# Reshaping an antibody interface against an integrase

The target is an integrase from Pandoraea, possibly a single domain of it: MAAKVVKYSRDGVIYYEIRGALPDGTRYVDRVGFSERELGFRHLVAARIKLLRTEYAAACSKVREECAADVVTPRWVKQLIF

The starting antibody Fv, numbered sequentially along each chain: VH: EVQLVESGGGLVQPGGSLRLSCAASGFTISDSFMHWVRQAPGKGLEWVGWIDPDDGDTDYADSVKGRFTISADTSKNTAYLQMNSLRAEDTAVYYCARLSPGLGYWGQGTLVTVSS VL: DIQMTQSPSSLSASVGDRVTITCRASQDVDEYLAWYQQKPGKAPKLLIYSASRLQSGVPSRFSGSGSGTDFTLTISSLQPEDFATYYCQQDFSNHDTFGQGTKVEIK

Predicted complex (target, then binder):
Amino acid sequence: MAAKVVKYSRDGVIYYEIRGALPDGTRYVDRVGFSERELGFRHLVAARIKLLRTEYAAACSKVREECAADVVTPRWVKQLIF
Amino acid sequence: EVQLVESGGGLVQPGGSLRLSCAASGFTISDSFMHWVRQAPGKGLEWVGWIDPDDGDTDYADSVKGRFTISADTSKNTAYLQMNSLRAEDTAVYYCARLSPGLGYWGQGTLVTVSS
Amino acid sequence: DIQMTQSPSSLSASVGDRVTITCRASQDVDEYLAWYQQKPGKAPKLLIYSASRLQSGVPSRFSGSGSGTDFTLTISSLQPEDFATYYCQQDFSNHDTFGQGTKVEIK
């Protein structure tokens, strides 16, 4: 599922929030907030929003790697680690 | 593995033009801002400019504005620095760098020498 | 543009010394301040971003502090491989700016 970025205001701070699903089906949520002063600098704002997307992609990749490792590691072994 | 490789440096006369390339691998350049930073021999780092390859937005240091143009070709995963009306003070090693946050990934640099 | 001024311009220290380098911004840059290490003939290497966050793979002897206009890079116990020039950089505004650099020489 493609992630969505939503914008909202709370207590004078503008938030950009990324929402999506990880490959294992769990929910992913992250956000960045900007003061009015920060919003005046387009490089800062765009870079931080790009980072939300980059970090979501990295989280998805990490879950995919863990799922590939699970094919090699029996589930009963993972239960013993708890 | 993230890699950045600059190319296109060389010797050029004052008033000349040169185009540098920054070939990226291990990430998609539209996911990040790309920066050019230069270093004159024996001197410190000087920011040249950045591009958002996603929408083509750019900004430049005052010392190069109007003479230098940063562009990107996302299909080739490559950023470019077009340098026109070159001056002796533009002599430097030119680096490309990826923002992640801070400039976390740098190329090896390519030398541009502007001399008669 | 926001000017970044480093102090000192150079220093000499012994292995094991605590080294402190300062960076002052001409305007408030919040915490959008990075530190780089550069060795001769090499590209710069990011050490610290967002004033105090350690980049992955950077030894824990490096730390950063400060916000607003006054920032500090600290090397808690200087090692022989820390011979280098160090740069601060603000990326708060649309025009990045670097400090002039601090050269650290090992006695």

Plausible as they may look, all the structures and binding effects here are computed predictions, and none has been measured.

## The heavy loops along the target helix

Heavy S32F: predicted binding improves over the starting design. In CDR-H1, heavy Ser32 only grazes target Lys50, whereas the larger phenylalanine reaches target Thr54 and rests against it. Threonine offers a methyl group to an aromatic ring, and this new packing may be what outweighs the loss of a salt bridge between heavy Asp54 and target Lys50. The swap stays, and this design becomes the template, the best so far and the base for further swaps.

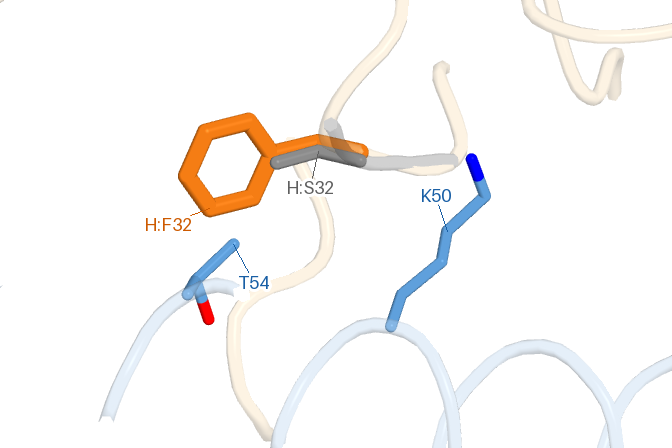
Heavy S32F beside target Lys50 and Thr54, with the old side chain in gray, the new one in orange and the target residues in blue. Only one of the repeated predictions is pictured each time, with dashes for its possible hydrogen bonds; the discussion ignores those that don't recur across predictions.

Carrying heavy D59E, L99P and P101F, the binder is predicted to bind worse than the template. In CDR-H2, Glu59 keeps the salt bridge to target Arg42 and adds packing. In CDR-H3, Pro99 gives up leucine's faint contact with target His43 and Ala47, while Phe101 lies against target Arg48 and Leu51, where proline only skims the latter. Elsewhere, heavy Asp31 settles against target Thr54, and heavy Asp52 loses its packing with target Lys50. Added contact does not guarantee a better prediction, and the cost cannot be pinned on one swap.

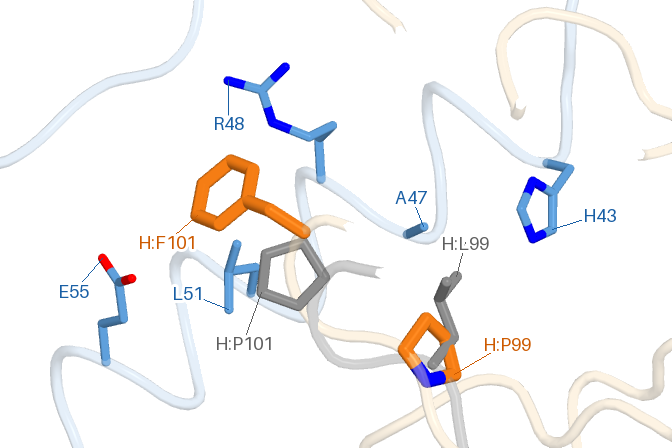
Heavy P101F and L99P near target His43, Ala47, Arg48 and Leu51.

The combination of heavy S30E, heavy F32L and light S93K seems to hurt predicted binding badly. In the template, the backbone of heavy Ser30 hydrogen-bonds to target Lys50, heavy Phe32 leans on target Thr54, and light Ser93 in CDR-L3 sits against target Phe41. The variant cannot be placed reliably on the target, so its contacts are unknown. Losing the ring or adding either charge could be responsible.

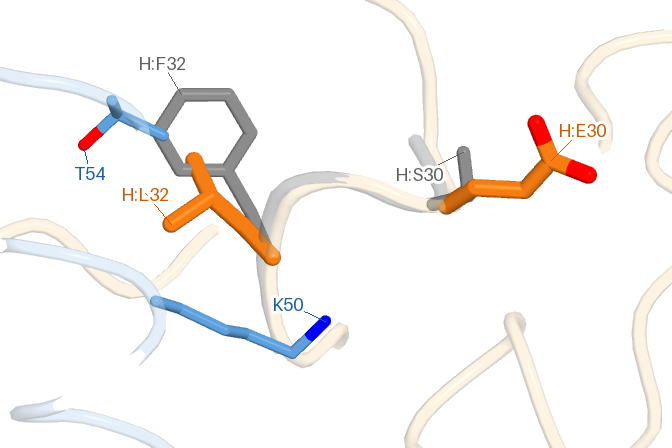
Heavy F32L and S30E overlaid on the template's pose, with target Lys50 and Thr54.

## Around target Arg42 and His43

The binder bearing heavy T58Y, light D28E and light N94Y is expected to stick to the target far worse than the template. Heavy Thr58 in CDR-H2 and light Asp28 in CDR-L1 normally make backbone hydrogen bonds to target Arg42 and Arg37, respectively, with Asp28 adding packing and a salt bridge. Light Asn94 in CDR-L3 touches target Phe41 and hydrogen-bonds to the backbone of target Arg42 and His43. A bulky tyrosine may fit poorly so close to the target's main chain, but no dependable pose emerges and the swaps cannot be separated.

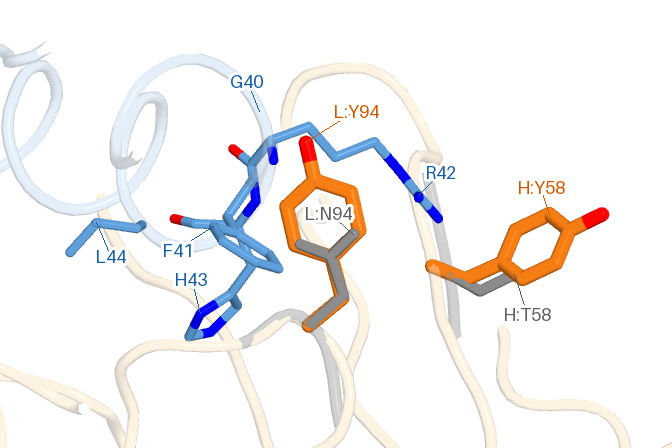
Light N94Y and heavy T58Y laid onto the template's pose, along target Gly40 to Leu44.

Heavy F33H: predicted binding deteriorates sharply versus the template. Phe33 in CDR-H1 spreads its ring across target His43, Ala46, Ala47 and Lys50, where the small alanines leave room for a broad nonpolar side chain. Histidine is also flat, but it is smaller and more polar, which probably suits this patch less well. The variant's position on the target is uncertain.

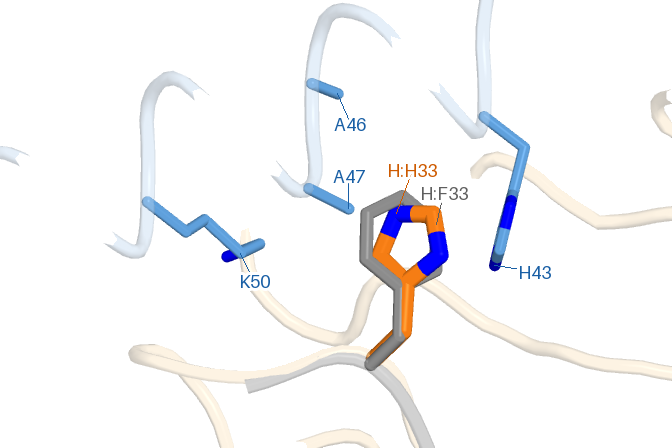
Heavy F33H superimposed on the template's pose, facing target His43, Ala46, Ala47 and Lys50.

Carrying heavy F33A, the binder is modelled as binding far worse than the template. Alanine keeps the position nonpolar but trims the ring down to a methyl group. There is no trustworthy pose to inspect, though a methyl could hardly cover the stretch from target His43 to Lys50. Nonpolar character alone does not appear to be enough.

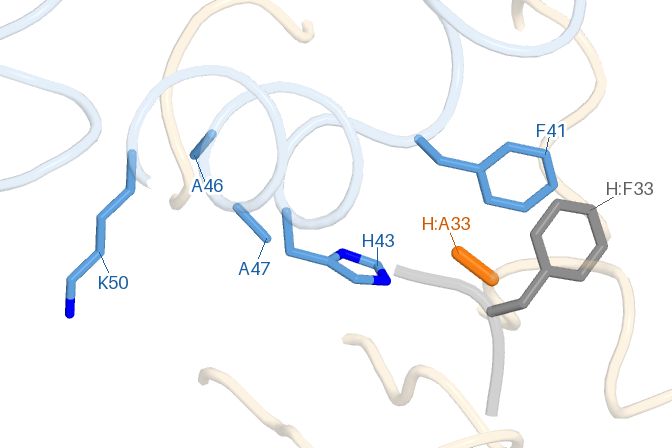
Heavy F33A with target Phe41, His43, Ala46, Ala47 and Lys50.

## The light loops, from target Arg37 to Arg48

The light Y32F swap seems to hurt a great deal in the prediction. Tyr32 in CDR-L1 lies against target Glu38 and Leu44 and hydrogen-bonds to target Glu38 and Arg48. Phenylalanine lacks only the hydroxyl, yet the variant has no well-defined placement. A hydroxyl can both donate and accept hydrogen bonds, so it is likely a valuable link between these oppositely charged target residues.

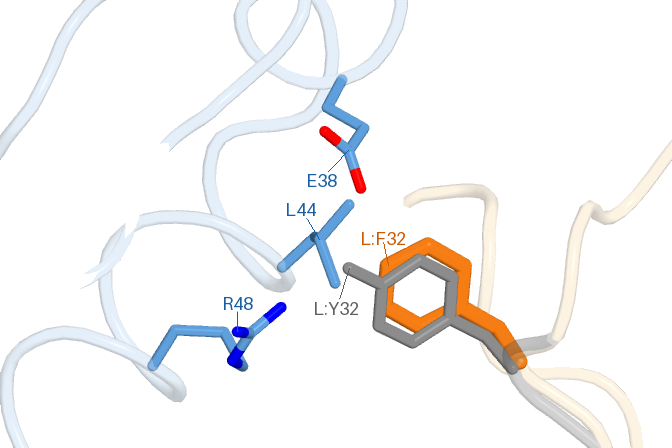
Light Y32F overlaid on the template's pose, with target Glu38, Leu44 and Arg48.

The binder bearing light D28Y is predicted to stick far worse than the template. Light Asp28 holds target Arg37 through a salt bridge, packing and a backbone hydrogen bond. Tyrosine could in principle keep the backbone bond, but it removes the negative charge and adds considerable bulk. Either could matter, and the modelled complex is too uncertain to tell which.

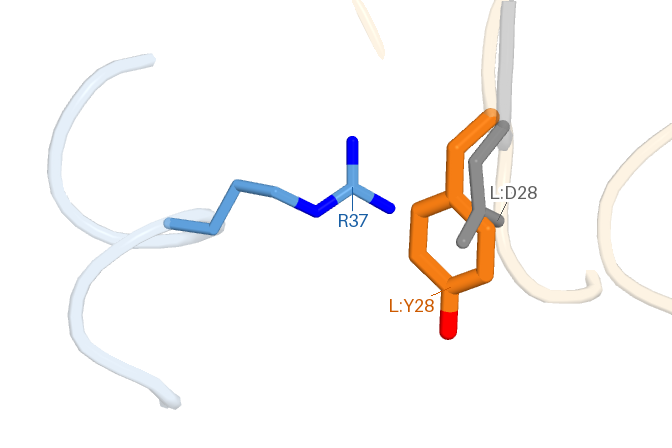
Light D28Y laid onto the template's pose, next to target Arg37.

Light N94S: computed binding deteriorates steeply versus the template. Asparagine's amide is well suited to pairing with a main chain, and light Asn94 bonds to that of target Arg42 and His43 while resting on target Phe41. Serine is polar too, but may be too short to span the same gap. That remains an inference, since the variant finds no reliable pose.

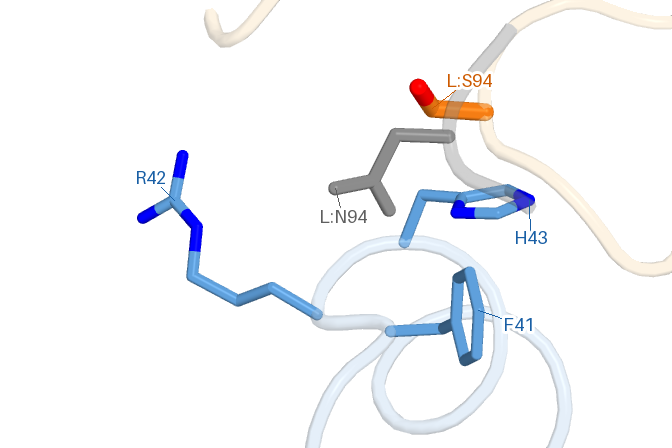
Light N94S with target Phe41, Arg42 and His43.

Carrying light D91T, the binder is expected to bind worse than the template. Asp91 in CDR-L3 only brushes target His43 and Leu44. Threonine retains the faint contact with Leu44, and light Asp96 gains a hydrogen bond to target His43. These small shifts do not explain the decline.

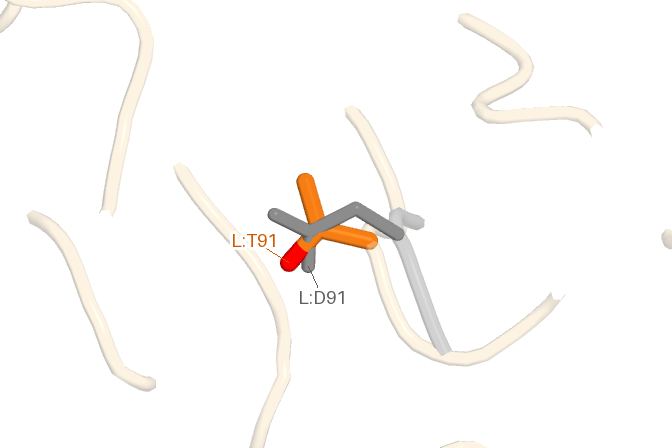
Light D91T, with no target residue close enough to be drawn.

The light F92E swap seems to do heavy damage to predicted binding. In the template, Phe92 in CDR-L3 nestles among target Arg37, Glu38, Phe41 and Leu44. Glutamate might pair with the arginine, but it would also bring a charge up to nonpolar side chains and another acid. That mismatch is a plausible cause, although the new contacts cannot be established.

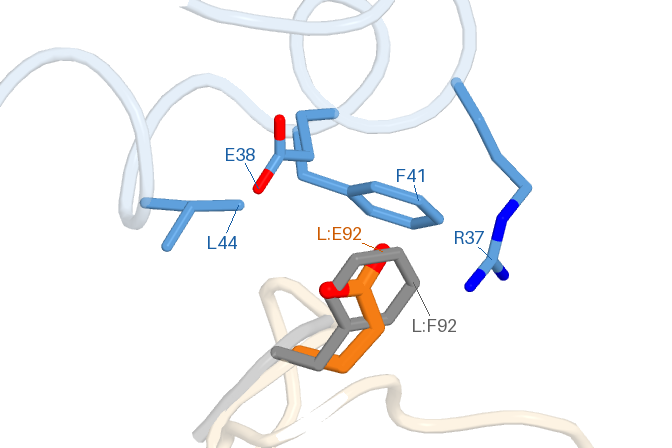
Light F92E superimposed on the template's pose, among target Arg37, Glu38, Phe41 and Leu44.

The binder bearing light D30F, F92P and D96S is computed to stick far worse than the template. In CDR-L1, Asp30 forms a salt bridge with target Arg37 while sitting near the like charge of target Glu38; Phe30 instead packs against both and against target Phe41. In CDR-L3, Pro92 keeps only the contacts with target Phe41 and Leu44, and Ser96 loses aspartate's slight touch on target His43.

The heavy chain is affected too. Its Asp31 gains a backbone hydrogen bond to target Thr54, but its Asp52 and Asp57 stop packing against target Lys50 and Arg42, respectively, and its Thr58 loses the backbone bond to that arginine. This suggests that the swaps together change how the whole antibody sits.

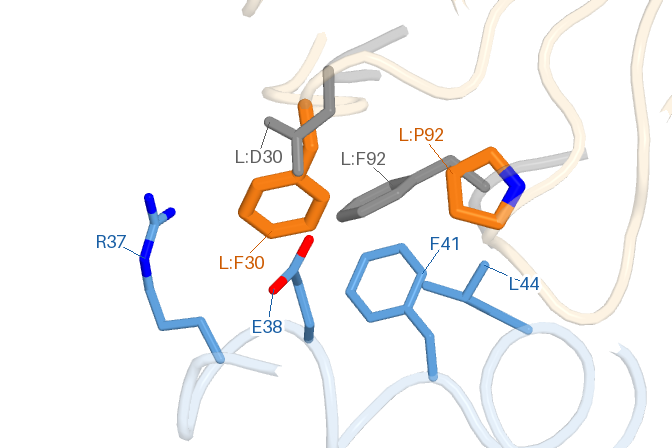
Light F92P and D30F with target Arg37, Glu38, Phe41 and Leu44.

## The patches at target Ala47 and Phe41

Heavy F33N: predicted binding falls far below that of the template. Asparagine offers a small polar amide where phenylalanine covers target His43, Ala46, Ala47 and Lys50, and no convincing pose results. Taken with histidine and alanine, it suggests that this position needs both size and a nonpolar surface.

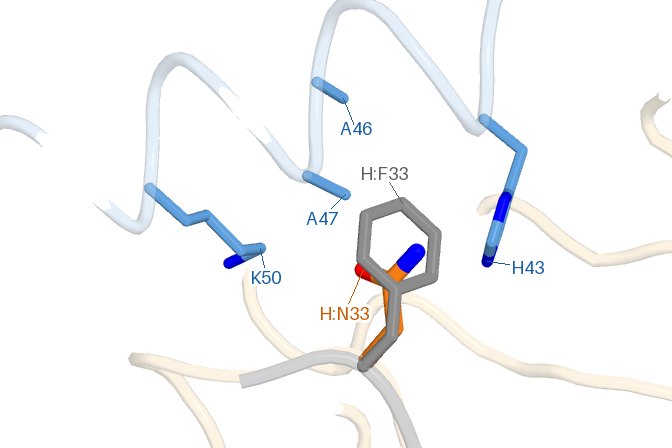
Heavy F33N overlaid on the template's pose, facing target His43, Ala46, Ala47 and Lys50.

Carrying heavy P101A, light D30G and light F92L, the binder is predicted to bind better than the template. Heavy Ala101 grazes target Arg48 as well as the Leu51 that proline skims. Light Gly30 makes no lasting contact, so both the salt bridge to target Arg37 and the close approach to target Glu38 disappear. Light Leu92 packs only against target Phe41. Light Asp28 and Asn94 also lose their packing with target Arg37 and Phe41, respectively.

The contacts mostly shrink, so they do not fully explain the gain. Relief of repulsion near target Glu38 may contribute, as may more flexible loops, but no swap is tested alone. All three carry forward into the new template.

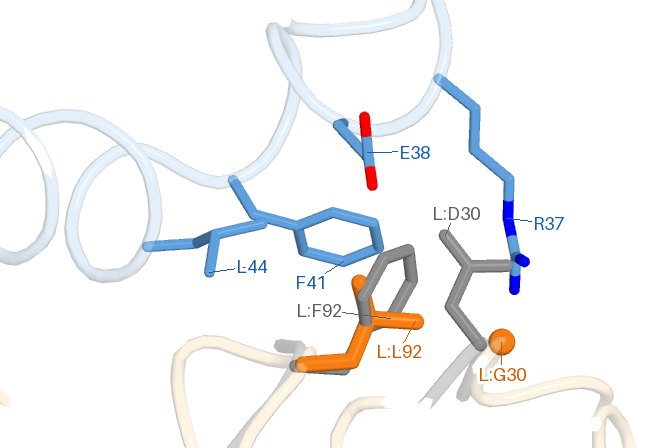
Light F92L and D30G with target Arg37, Glu38, Phe41 and Leu44.

Together, heavy F33I, light L92Y and light N94S seem to hurt predicted binding severely relative to the new template. Isoleucine puts a branched side chain in place of the flat ring over target Ala46 and Ala47, tyrosine replaces the leucine against target Phe41, and serine replaces the asparagine that bonds to the target backbone. The resulting pose is unreliable. Light N94S is already costly alone in the earlier template, so this design says little about the other swaps.

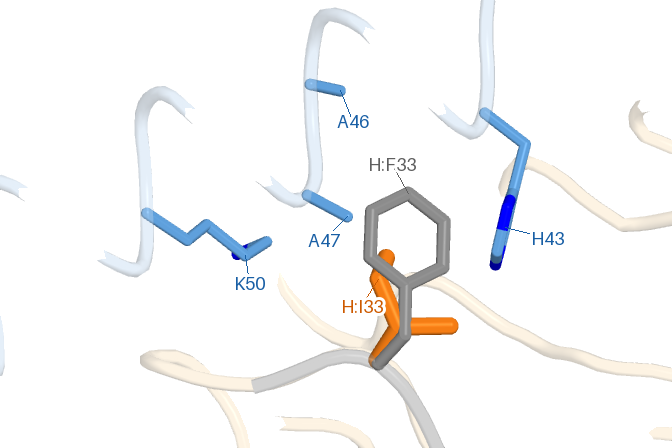
Heavy F33I laid onto the template's pose, with target His43, Ala46, Ala47 and Lys50.

The binder bearing light L92P is expected to stick far worse than the template. Where leucine rests against target Phe41, proline merely brushes it and target Leu44. Across the interface, heavy His35 loses its hydrogen bond to target His43, while target Arg42 loses both the packing of heavy Trp50 and the backbone bond from heavy Thr58. Proline restricts the backbone, so it may reshape CDR-L3 and disturb the heavy chain's fit as well.

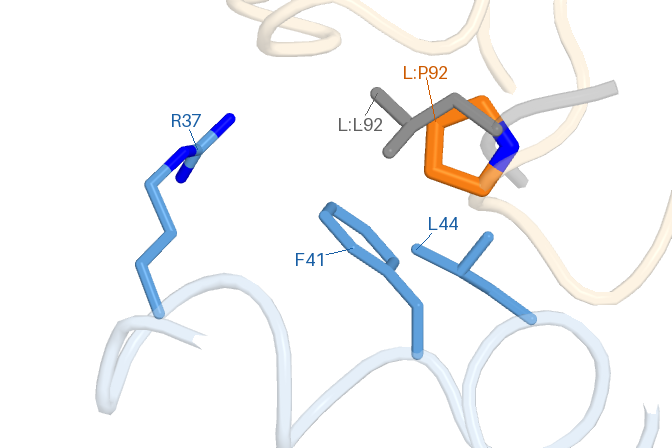
Light L92P near target Arg37, Phe41 and Leu44.

## The whole interface

The best design overall carries heavy S32F and P101A with light D30G and F92L. It is predicted to bind better than the start, and its interface is modelled with confidence.

Its sequence is: VH: EVQLVESGGGLVQPGGSLRLSCAASGFTISDFFMHWVRQAPGKGLEWVGWIDPDDGDTDYADSVKGRFTISADTSKNTAYLQMNSLRAEDTAVYYCARLSAGLGYWGQGTLVTVSS VL: DIQMTQSPSSLSASVGDRVTITCRASQDVGEYLAWYQQKPGKAPKLLIYSASRLQSGVPSRFSGSGSGTDFTLTISSLQPEDFATYYCQQDLSNHDTFGQGTKVEIK

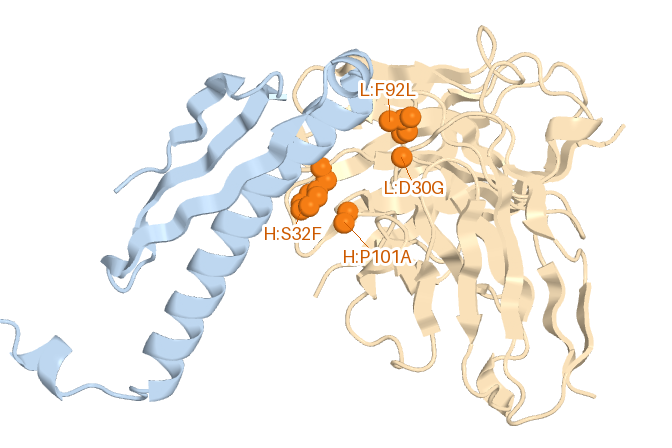
The final complex, with the target in pale blue, the binder in pale orange and the side chains that differ from the start as orange spheres.

On the heavy chain, the predictions favor a broad nonpolar ring at position 33, covering target His43, Ala46, Ala47 and Lys50, with another phenylalanine at 32 reaching target Thr54. Around these rings, heavy Asp52 pairs with target Lys50, heavy Asp57 and Asp59 pair with target Arg42, and heavy His35 and Trp50 meet target His43. These surrounding residues persist in the best design, though none is tested alone.

On the light chain, they favor tyrosine at 32 with its hydroxyl near target Glu38, asparagine at 94 against the backbone of target Arg42 and His43, and aspartate over tyrosine at 28 beside target Arg37. Light position 92 suits a nonpolar side chain, leucine or phenylalanine, against target Phe41. Small residues at light 30 and heavy 101 are favored as a set with light Leu92.

The swaps to avoid, by these predictions, are those that shrink heavy Phe33 or make it polar, strip the hydroxyl from light Tyr32, shorten light Asn94, or put glutamate or proline at light 92. Even light Asp91, which hardly meets the target, is better kept than traded for threonine.